The target is the pyocin activator protein PrtN from Gammaproteobacteria: MAAPGTAGGGGFGTFWMLFGQFGATLTVEQLRDAFFPSSTMKTMANKHSAGLLPPRVGEVYDTRDVADWWDEQRKARAS

The starting design is a 78-residue minibinder: NLPIKAKNKNYQISPKEIKKFTKEYKAFARYVRRKIRYYKRKGKSKSNRRKVRKLKKFLKKFIRNFRKLMRDIKILNQ

Structure prediction before any mutation:
């Protein structure tokens, strides 16, 4: 995913790429497919319990929150 | 799927926020269309045709997702 303001995608951030693929929300399965393709659904549940996933709203993830979460993950790794 | 933050039942999106979001949507759609034209002009190779096909699928889904979101916002604001 491209970082905001520095992306090779013409300066568009992570949100618009995710929105194009998934719309306004992601399910946990969509989050896994996008960011943790080797994880089982049980592993995703463990990640949620451990606080390793973006915030959840009911049974779905808000795409804006996912984009912010991913950008923070990339920023931390780039440091 | 409900609109952004629709779990919060008193959530409403102002006309100003809708206008800004729509402007950004149009800009991104225009960008994707430029990428499609770029790969079409670059050549008929299997790689370029695959990129065009993927971008067209993405754009179609992108437009569908935007229209769904606008419908959902209209319903929530009533």
């Amino acid at each position: 995913m491209a970082a905001p303001g520095t992306a090779g995608g013409g300066g568009f951030g992570t949100f618009w790429m995710l929105f194009g693929q998934f719309g306004a929300t992601l399910t946990v399965e969509q989050l896994r497919d996008a960011f943790f393709p080797s994880s089982t659904m049980k592993t995703m549940a463990n990640k949620h319990s451990a606080g390793l996933l973006p915030p959840r709203v009911g049974e779905v993830y808000d795409t804006r929150d996912v984009a912010d979460w991913w950008d923070e993950q990339r920023k931390a790794r780039a440091s | 799927n409900l609109p952004i933050k629709a779990k919060n039942k008193n959530y409403q999106i102002s006309p100003k926020e809708i206008k800004k979001f729509t402007k950004e949507y149009k800009a991104f759609a225009r960008y994707v269309r430029r990428k499609i034209r770029y790969y079409k002009r670059k050549g008929k190779s299997k790689s370029n045709r695959r990129k065009v096909r993927k971008l067209k699928k993405f754009l179609k889904k992108f437009i569908r997702n935007f229209r769904k979101l606008m419908r959902d916002i209209k319903i929530l604001n009533q």

The site centres on a target helix, where aromatic F15, W16 and F19 lie alongside M17, G20 and Q21. Because G20 has no side chain, a binder can come close to the backbone there. Neighbouring target loops supply G9, F12 and G23, and a charged edge holds D62, R64 and D65. The binder's second helix covers the stretch from F12 to F19, its third lies over F19 and G20, and its first reaches the charged edge.

All structures and effects described here come from computation, not from experiment. Each step is compared with the parent sequence, meaning the best design up to that point.

## Step 1: F28E

F28E is predicted to make the binder less potent than the parent sequence. Binder F28, on the second helix, rests against target F12, W16 and M17, whereas the glutamate variant cannot be placed reliably. Burying a negative charge among these nonpolar groups is probably costly.

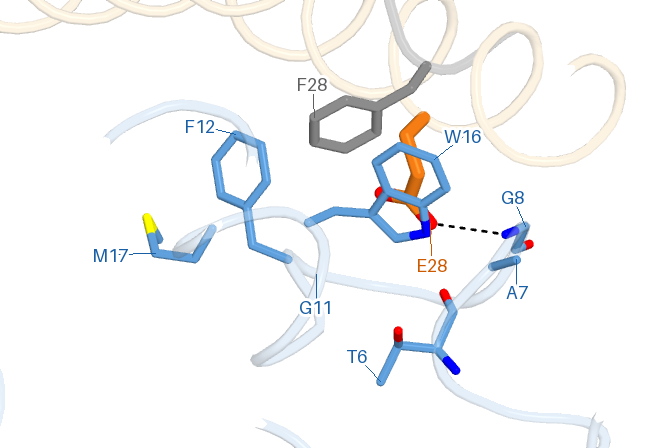
F28E is shown near target F12, W16 and M17, with the old side chain gray, the new one orange and target residues blue. Dashes in these pictures mark polar contacts in a single prediction; the text counts only contacts that most of the models share.

## Step 2: Y31A/K61I

The Y31A/K61I variant is modelled as a worse binder. In the parent sequence, Y31 on the second helix lies against target G9 and F12, while K61 on the third only grazes G20 and Q21. The variant has no dependable pose. Losing the tyrosine ring may uncover the target loop, but the two substitutions cannot be separated here.

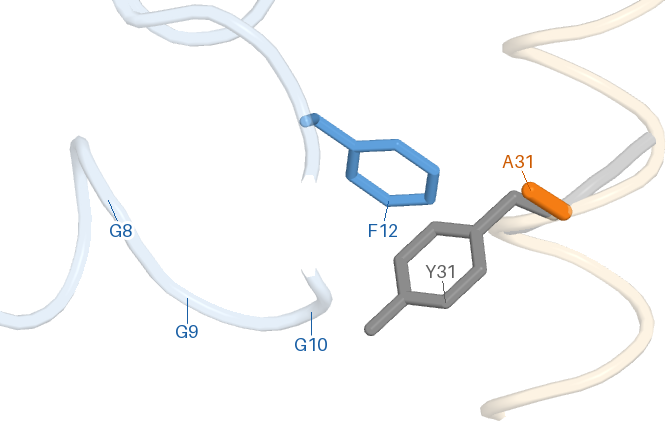
Y31A is shown with target G9, G10 and F12.

## Step 3: L69N

In the prediction, L69N looks like a worse binder. L69, on the binder's third helix, leans on target F19, and with asparagine the binding arrangement becomes uncertain. The two side chains are of broadly similar size, which suggests that the aromatic ring needs a nonpolar neighbour.

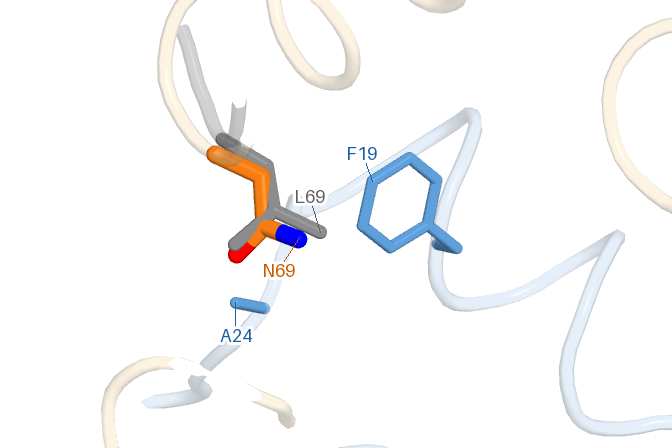
L69N is shown beside target F19 and A24.

## Step 4: F58N/N65L

Per the model, F58N/N65L probably lowers affinity a great deal. Both positions are on the binder's third helix: F58 covers target G20 and Q21, while N65 hydrogen-bonds to the backbone of F19 and G20. No convincing complex emerges for the variant. Asparagine lacks the ring's broad surface and a leucine side chain cannot hydrogen-bond, so either loss could matter.

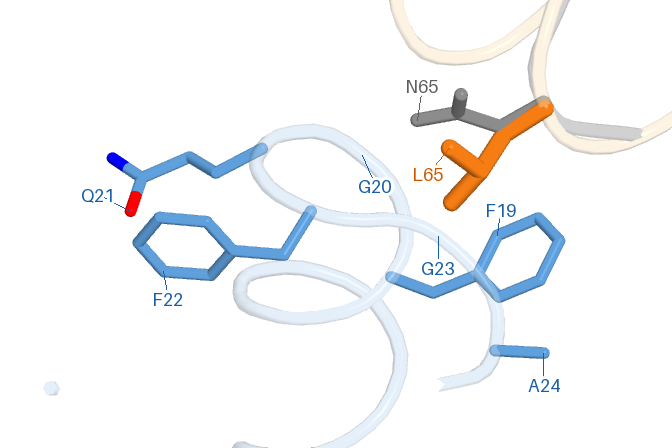
N65L is overlaid on the earlier design's pose near target F19, G20 and G23.

## Step 5: N1R/K5E

With N1R/K5E, the binder's predicted hold is about unchanged. At the binder's N-terminus, N1 has no lasting partner, but R1 meets target D62 and forms a salt bridge with D65. On the first helix, E5 gives up the faint contact of K5 with D62. The effects may cancel, or exposed charge pairs may be worth little in water. Neither substitution is kept.

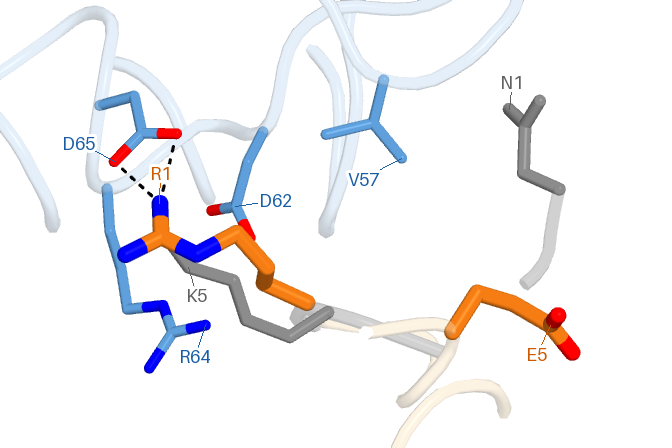
N1R and K5E are shown near target D62, R64 and D65, with the old binder overlaid on the new pose.

## Step 6: Y31T/N65D

Y31T/N65D is expected to render the binder far less potent, and its position on the target is unresolved. Threonine removes the ring that meets target G9 and F12. Aspartate keeps the shape of binder N65 but adds a charge and cannot donate a hydrogen bond, plausibly a poor match for the backbone at F19 and G20. Each substitution's share is unknown.

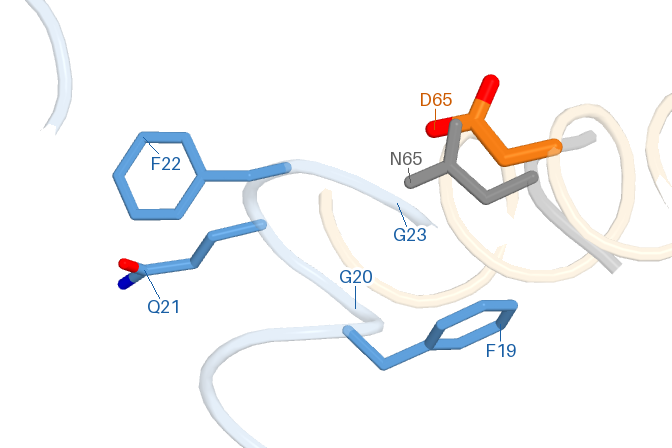
N65D is superimposed on the earlier design's pose beside target F19, G20 and G23.

## Step 7: I4N

The I4N variant is computed to be about as good a binder as the parent sequence. I4, on the binder's first helix, sits against target D62, whereas N4 just brushes V57. That peripheral contact seems to contribute little, and the starting design remains the parent sequence.

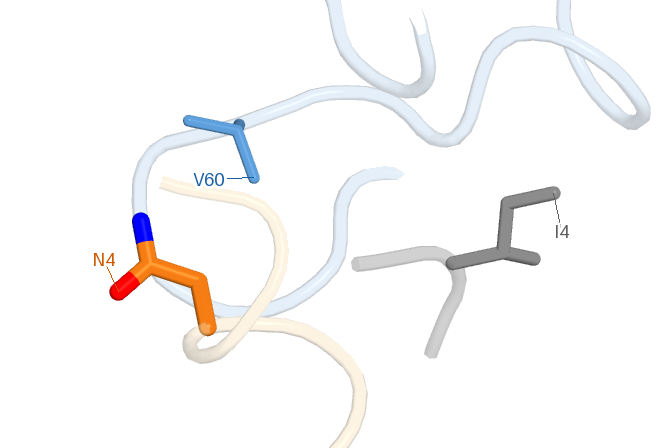
I4N is shown near target V60, with the old binder overlaid on the new pose.

## Step 8: Y25Q

Y25Q looks like a far worse binder in the model. Y25, on the binder's second helix, lies against target W16, and the glutamine variant finds no trustworthy placement. A flexible amide is probably a poor replacement for a flat ring next to tryptophan. A residue with few partners can still matter greatly.

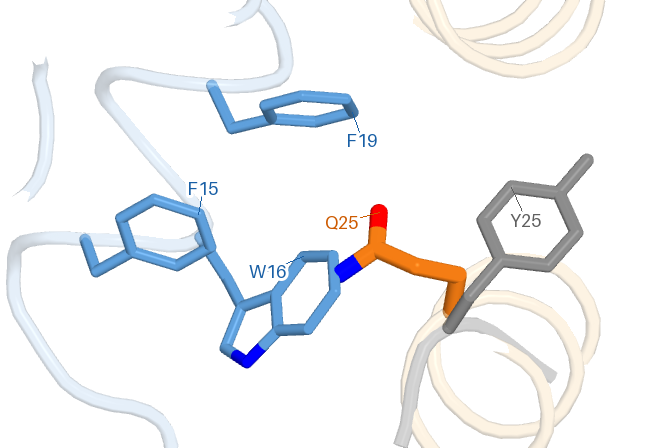
Y25Q is overlaid on the earlier design's pose with target F15, W16 and F19.

## Step 9: F28L

According to the model, F28L probably leaves affinity much the same. Leucine keeps target F12 and W16 but loses M17, and the binder shifts. Binder F21 leaves target F19 and binder A27 leaves F12. In exchange, binder Y11 reaches D62, F21 reaches R64, and Q12 makes a backbone hydrogen bond with R64. Gains and losses may balance, and the substitution is not carried forward.

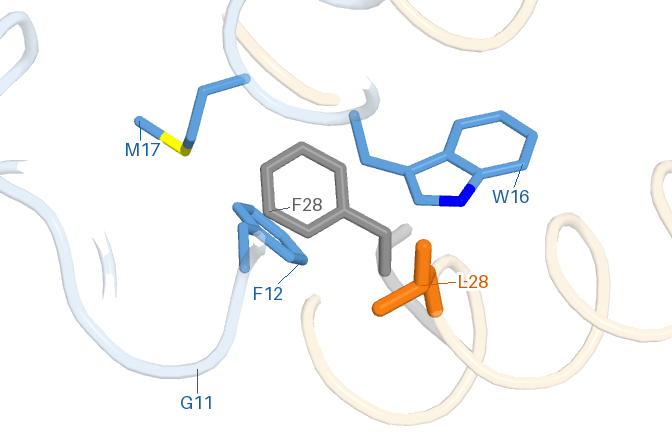
F28L is shown with target F12, W16 and M17.

## Step 10: F21V/N65D

In the F21V/N65D variant, the computed hold on the target is much weaker, with no reliable pose. F21, on the binder's second helix, spans target F15, W16 and F19, a reach that valine is unlikely to match. N65D again removes a hydrogen-bond donor facing the target backbone. Either or both could be responsible.

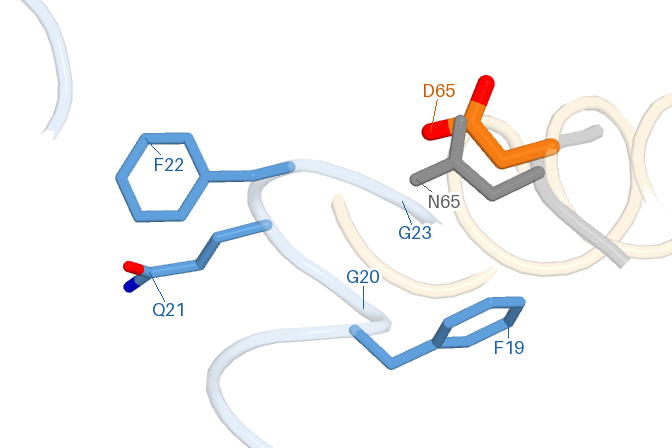
N65D is placed on the earlier design's pose alongside target F19 through G23.

## Step 11: A27W/F62Y

A27W/F62Y is predicted to leave the binder far less potent. Binder A27, on the second helix, touches target F12, while F62, on the third, fits against W16, F19 and G20. Both substitutions add bulk, and tyrosine brings a hydroxyl into nonpolar surroundings. Crowding is a reasonable guess, though the variant gives no firm structure to confirm it.

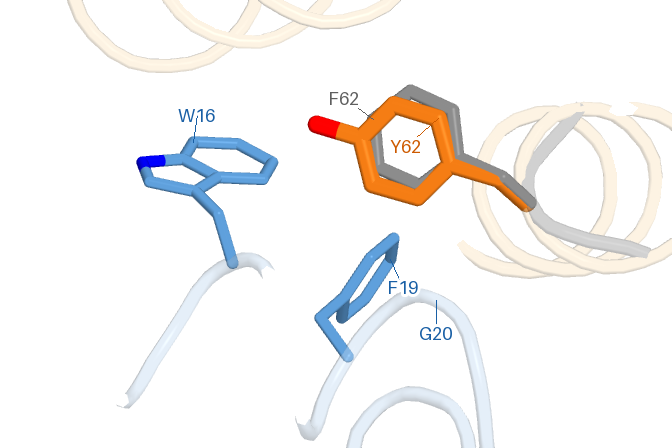
F62Y is overlaid on the earlier design's pose near target W16, F19 and G20.

## Step 12: F28R

The F28R variant is modelled as a better binder and becomes the parent sequence. Arginine loses target M17 but stays against F12 and W16, adding a hydrogen bond to the F12 backbone. The pose adjusts so that target F12 leaves binder A27 and meets V32, F58 and F62. Unlike glutamate, arginine offers a long nonpolar stem with a hydrogen-bond donor at its tip, which may explain why the two charged residues fare so differently.

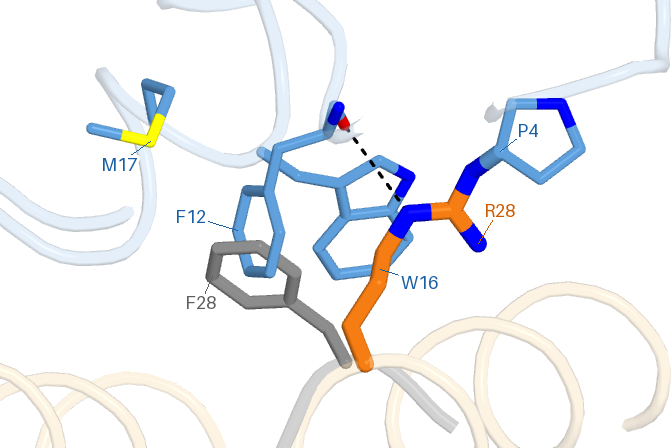
F28R is shown with target P4, F12, W16 and M17.

## Step 13: N65G

By prediction, N65G looks like a far worse binder than the new parent sequence, and its docking is uncertain. Glycine removes the amide that bonds to the target backbone at F19 and G20 and rests near G23. This single substitution shows that binder position 65 matters in its own right, although glycine may also loosen the helix.

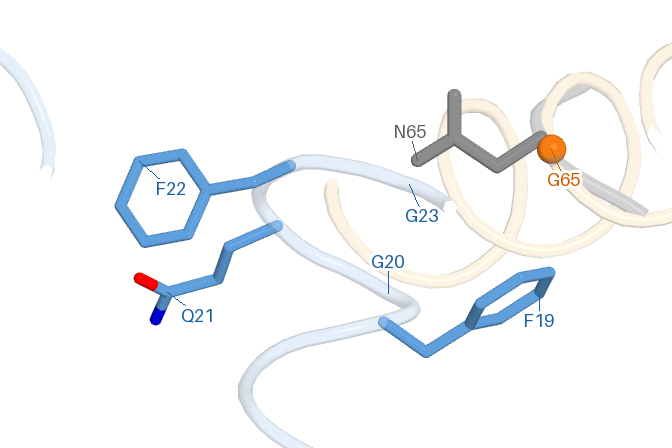
N65G is superimposed on the earlier design's pose near target F19, G20 and G23.

## Step 14: R28L/K61N

Per the model, R28L/K61N probably lowers affinity. L28 retains target F12 and W16 without the backbone hydrogen bond, and N61 is as marginal as K61, skimming only G20. The binder shifts, bringing its N8, Y11 and Q12 to target V57, D62 and R64, while its F58 and F62 lose F12. The new edge contacts apparently fail to repay the losses around F12.

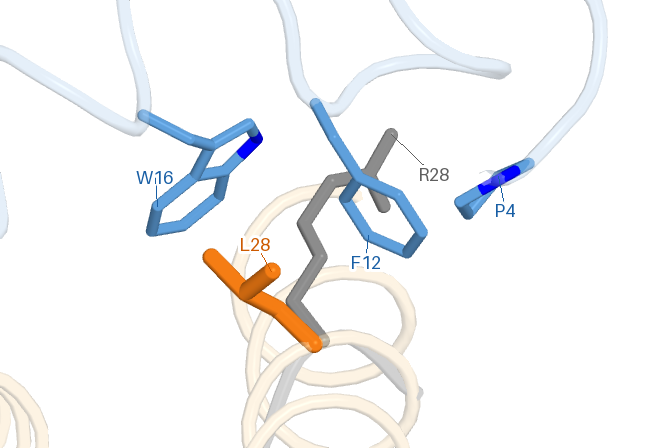
R28L is shown with target P4, F12 and W16.

## Step 15: N10L

With N10L, the predicted hold is stronger, and this substitution joins F28R in the parent sequence. N10, on the binder's first helix, hydrogen-bonds to target R64, whereas leucine makes only glancing contact there. The contacts do not explain the gain. One possibility is that leucine, a better helix former than asparagine, steadies the first helix.

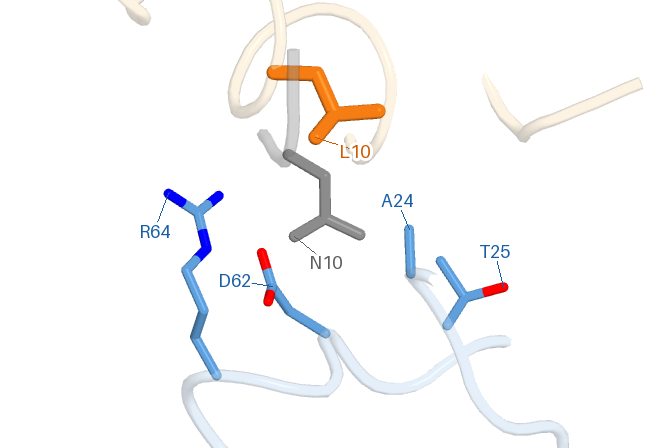
N10L is shown near target A24, T25, D62 and R64.

## Step 16: P3R/R28L

P3R/R28L is expected to make the binder far less potent. Position 3, in the binder's opening loop, has no stable target partner as either residue. L28 meets target F12 and W16 just as R28 does in this parent sequence, and binder E24 even gains a hydrogen bond to W16. These contacts leave the large drop unexplained.

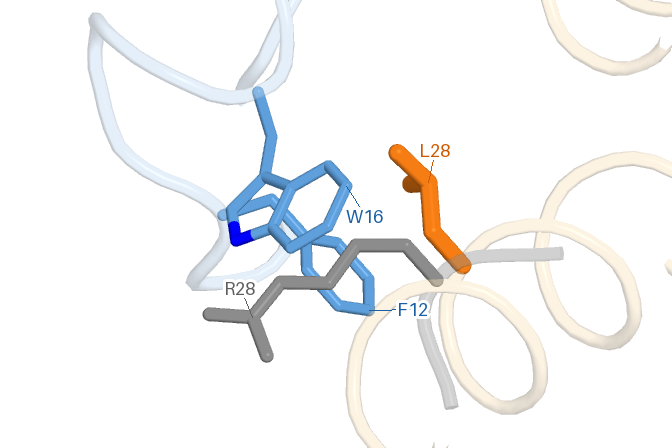
R28L is shown beside target F12 and W16.

## Step 17: R28F

The R28F variant is computed to be a worse binder, so arginine stays. Phenylalanine keeps target F12 and W16, while binder A27 regains F12 and Y31 reaches G10. However, binder V32 and F58 both lose F12, and a less complete enclosure of that target ring may account for the decline.

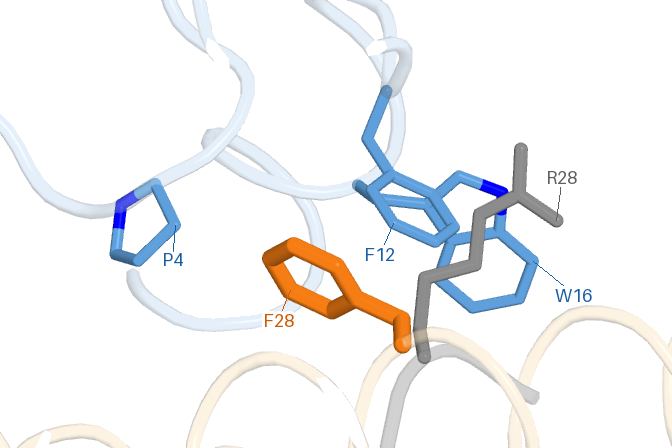
R28F is shown with target P4, F12 and W16.

## Step 18: K61R

In the model, K61R looks like neither a better nor a worse binder, and it is not kept. Lysine and arginine both only skim target G20 and Q21 from the third helix. Exchanging one long positive side chain for another at the rim seems to change little.

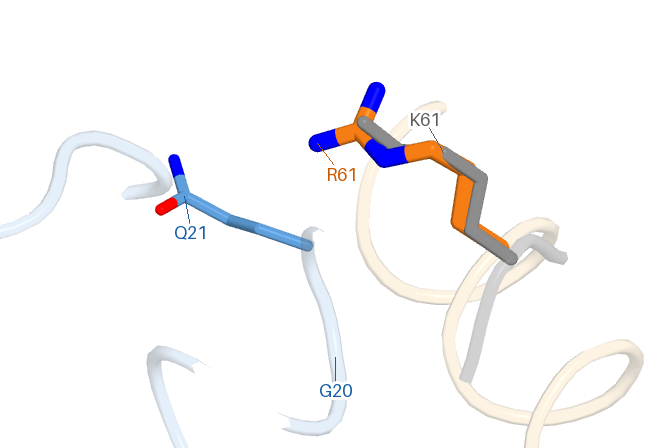
K61R is shown beside target G20 and Q21.

## Step 19: R28F/F62L

Per the model, R28F/F62L probably boosts affinity, and both substitutions are kept. F28 contacts target M17 as well as F12 and W16, while the smaller L62 keeps F19 and G20 but releases F12 and W16. Target F12 trades binder V32 and F58 for A27, and binder Y31 gains G9 and G10. Since R28F alone ranks worse, F62L makes the difference in this background, perhaps by leaving room for F28 to settle against M17.

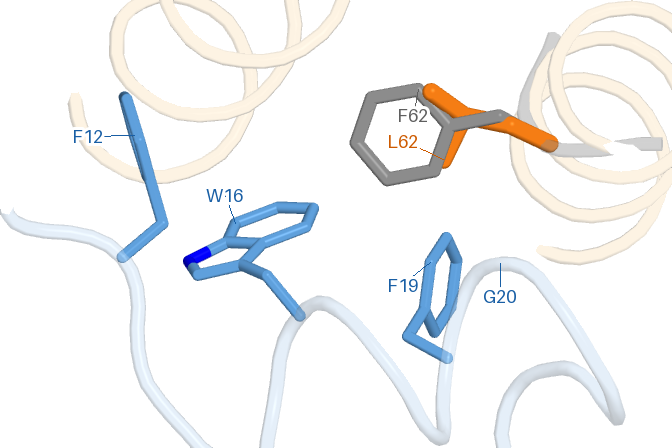
F62L is shown with target F12, W16, F19 and G20.

## The resulting design and what the target wants

The best design in the series is: NLPIKAKNKLYQISPKEIKKFTKEYKAFARYVRRKIRYYKRKGKSKSNRRKVRKLKKFLKKLIRNFRKLMRDIKILNQ

It differs from the start by N10L/F62L, with position 28 back at phenylalanine. It is predicted to bind far better than the start, and its interface is modelled with confidence.

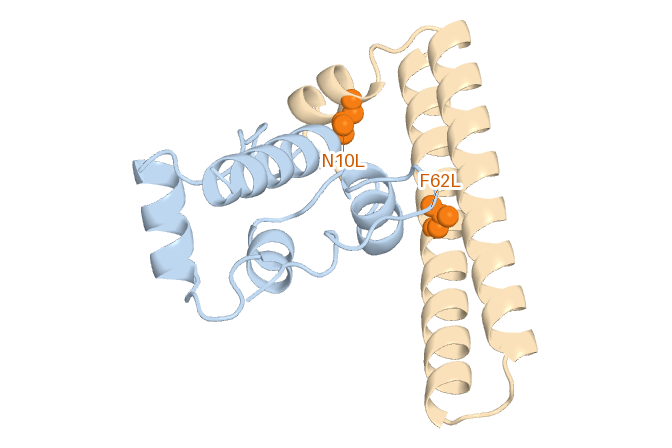
The whole final complex is shown with the target pale blue, the binder pale orange and side chains that differ from the start as orange spheres.

The predictions favor a largely nonpolar face over target F12, F15, W16, M17 and F19. On the binder's second helix, that means aromatic F21, Y25, F28 and Y31, with direct evidence for the importance of Y25. On the third helix, it means F58 over target M17, G20 and Q21, and L62, F66 and L69 around F19. Within this face, binder N65 supplies a neutral amide for the target backbone, and every variant that replaces it ranks far worse.

Binder positions 28 and 62 are best chosen together. Arginine is favored at 28 alongside F62, but F28 with L62 ranks higher still. The first helix favors leucine at 10, which ends up against target D62, while the changes tried at binder positions 1, 4 and 5 make little difference.

The predictions disfavor glutamate at 28, glutamine at 25 and asparagine at 69. Less certainly, because the evidence comes from paired substitutions, they also argue against removing the rings at 21, 31 and 58 or adding bulk at 27 and 62.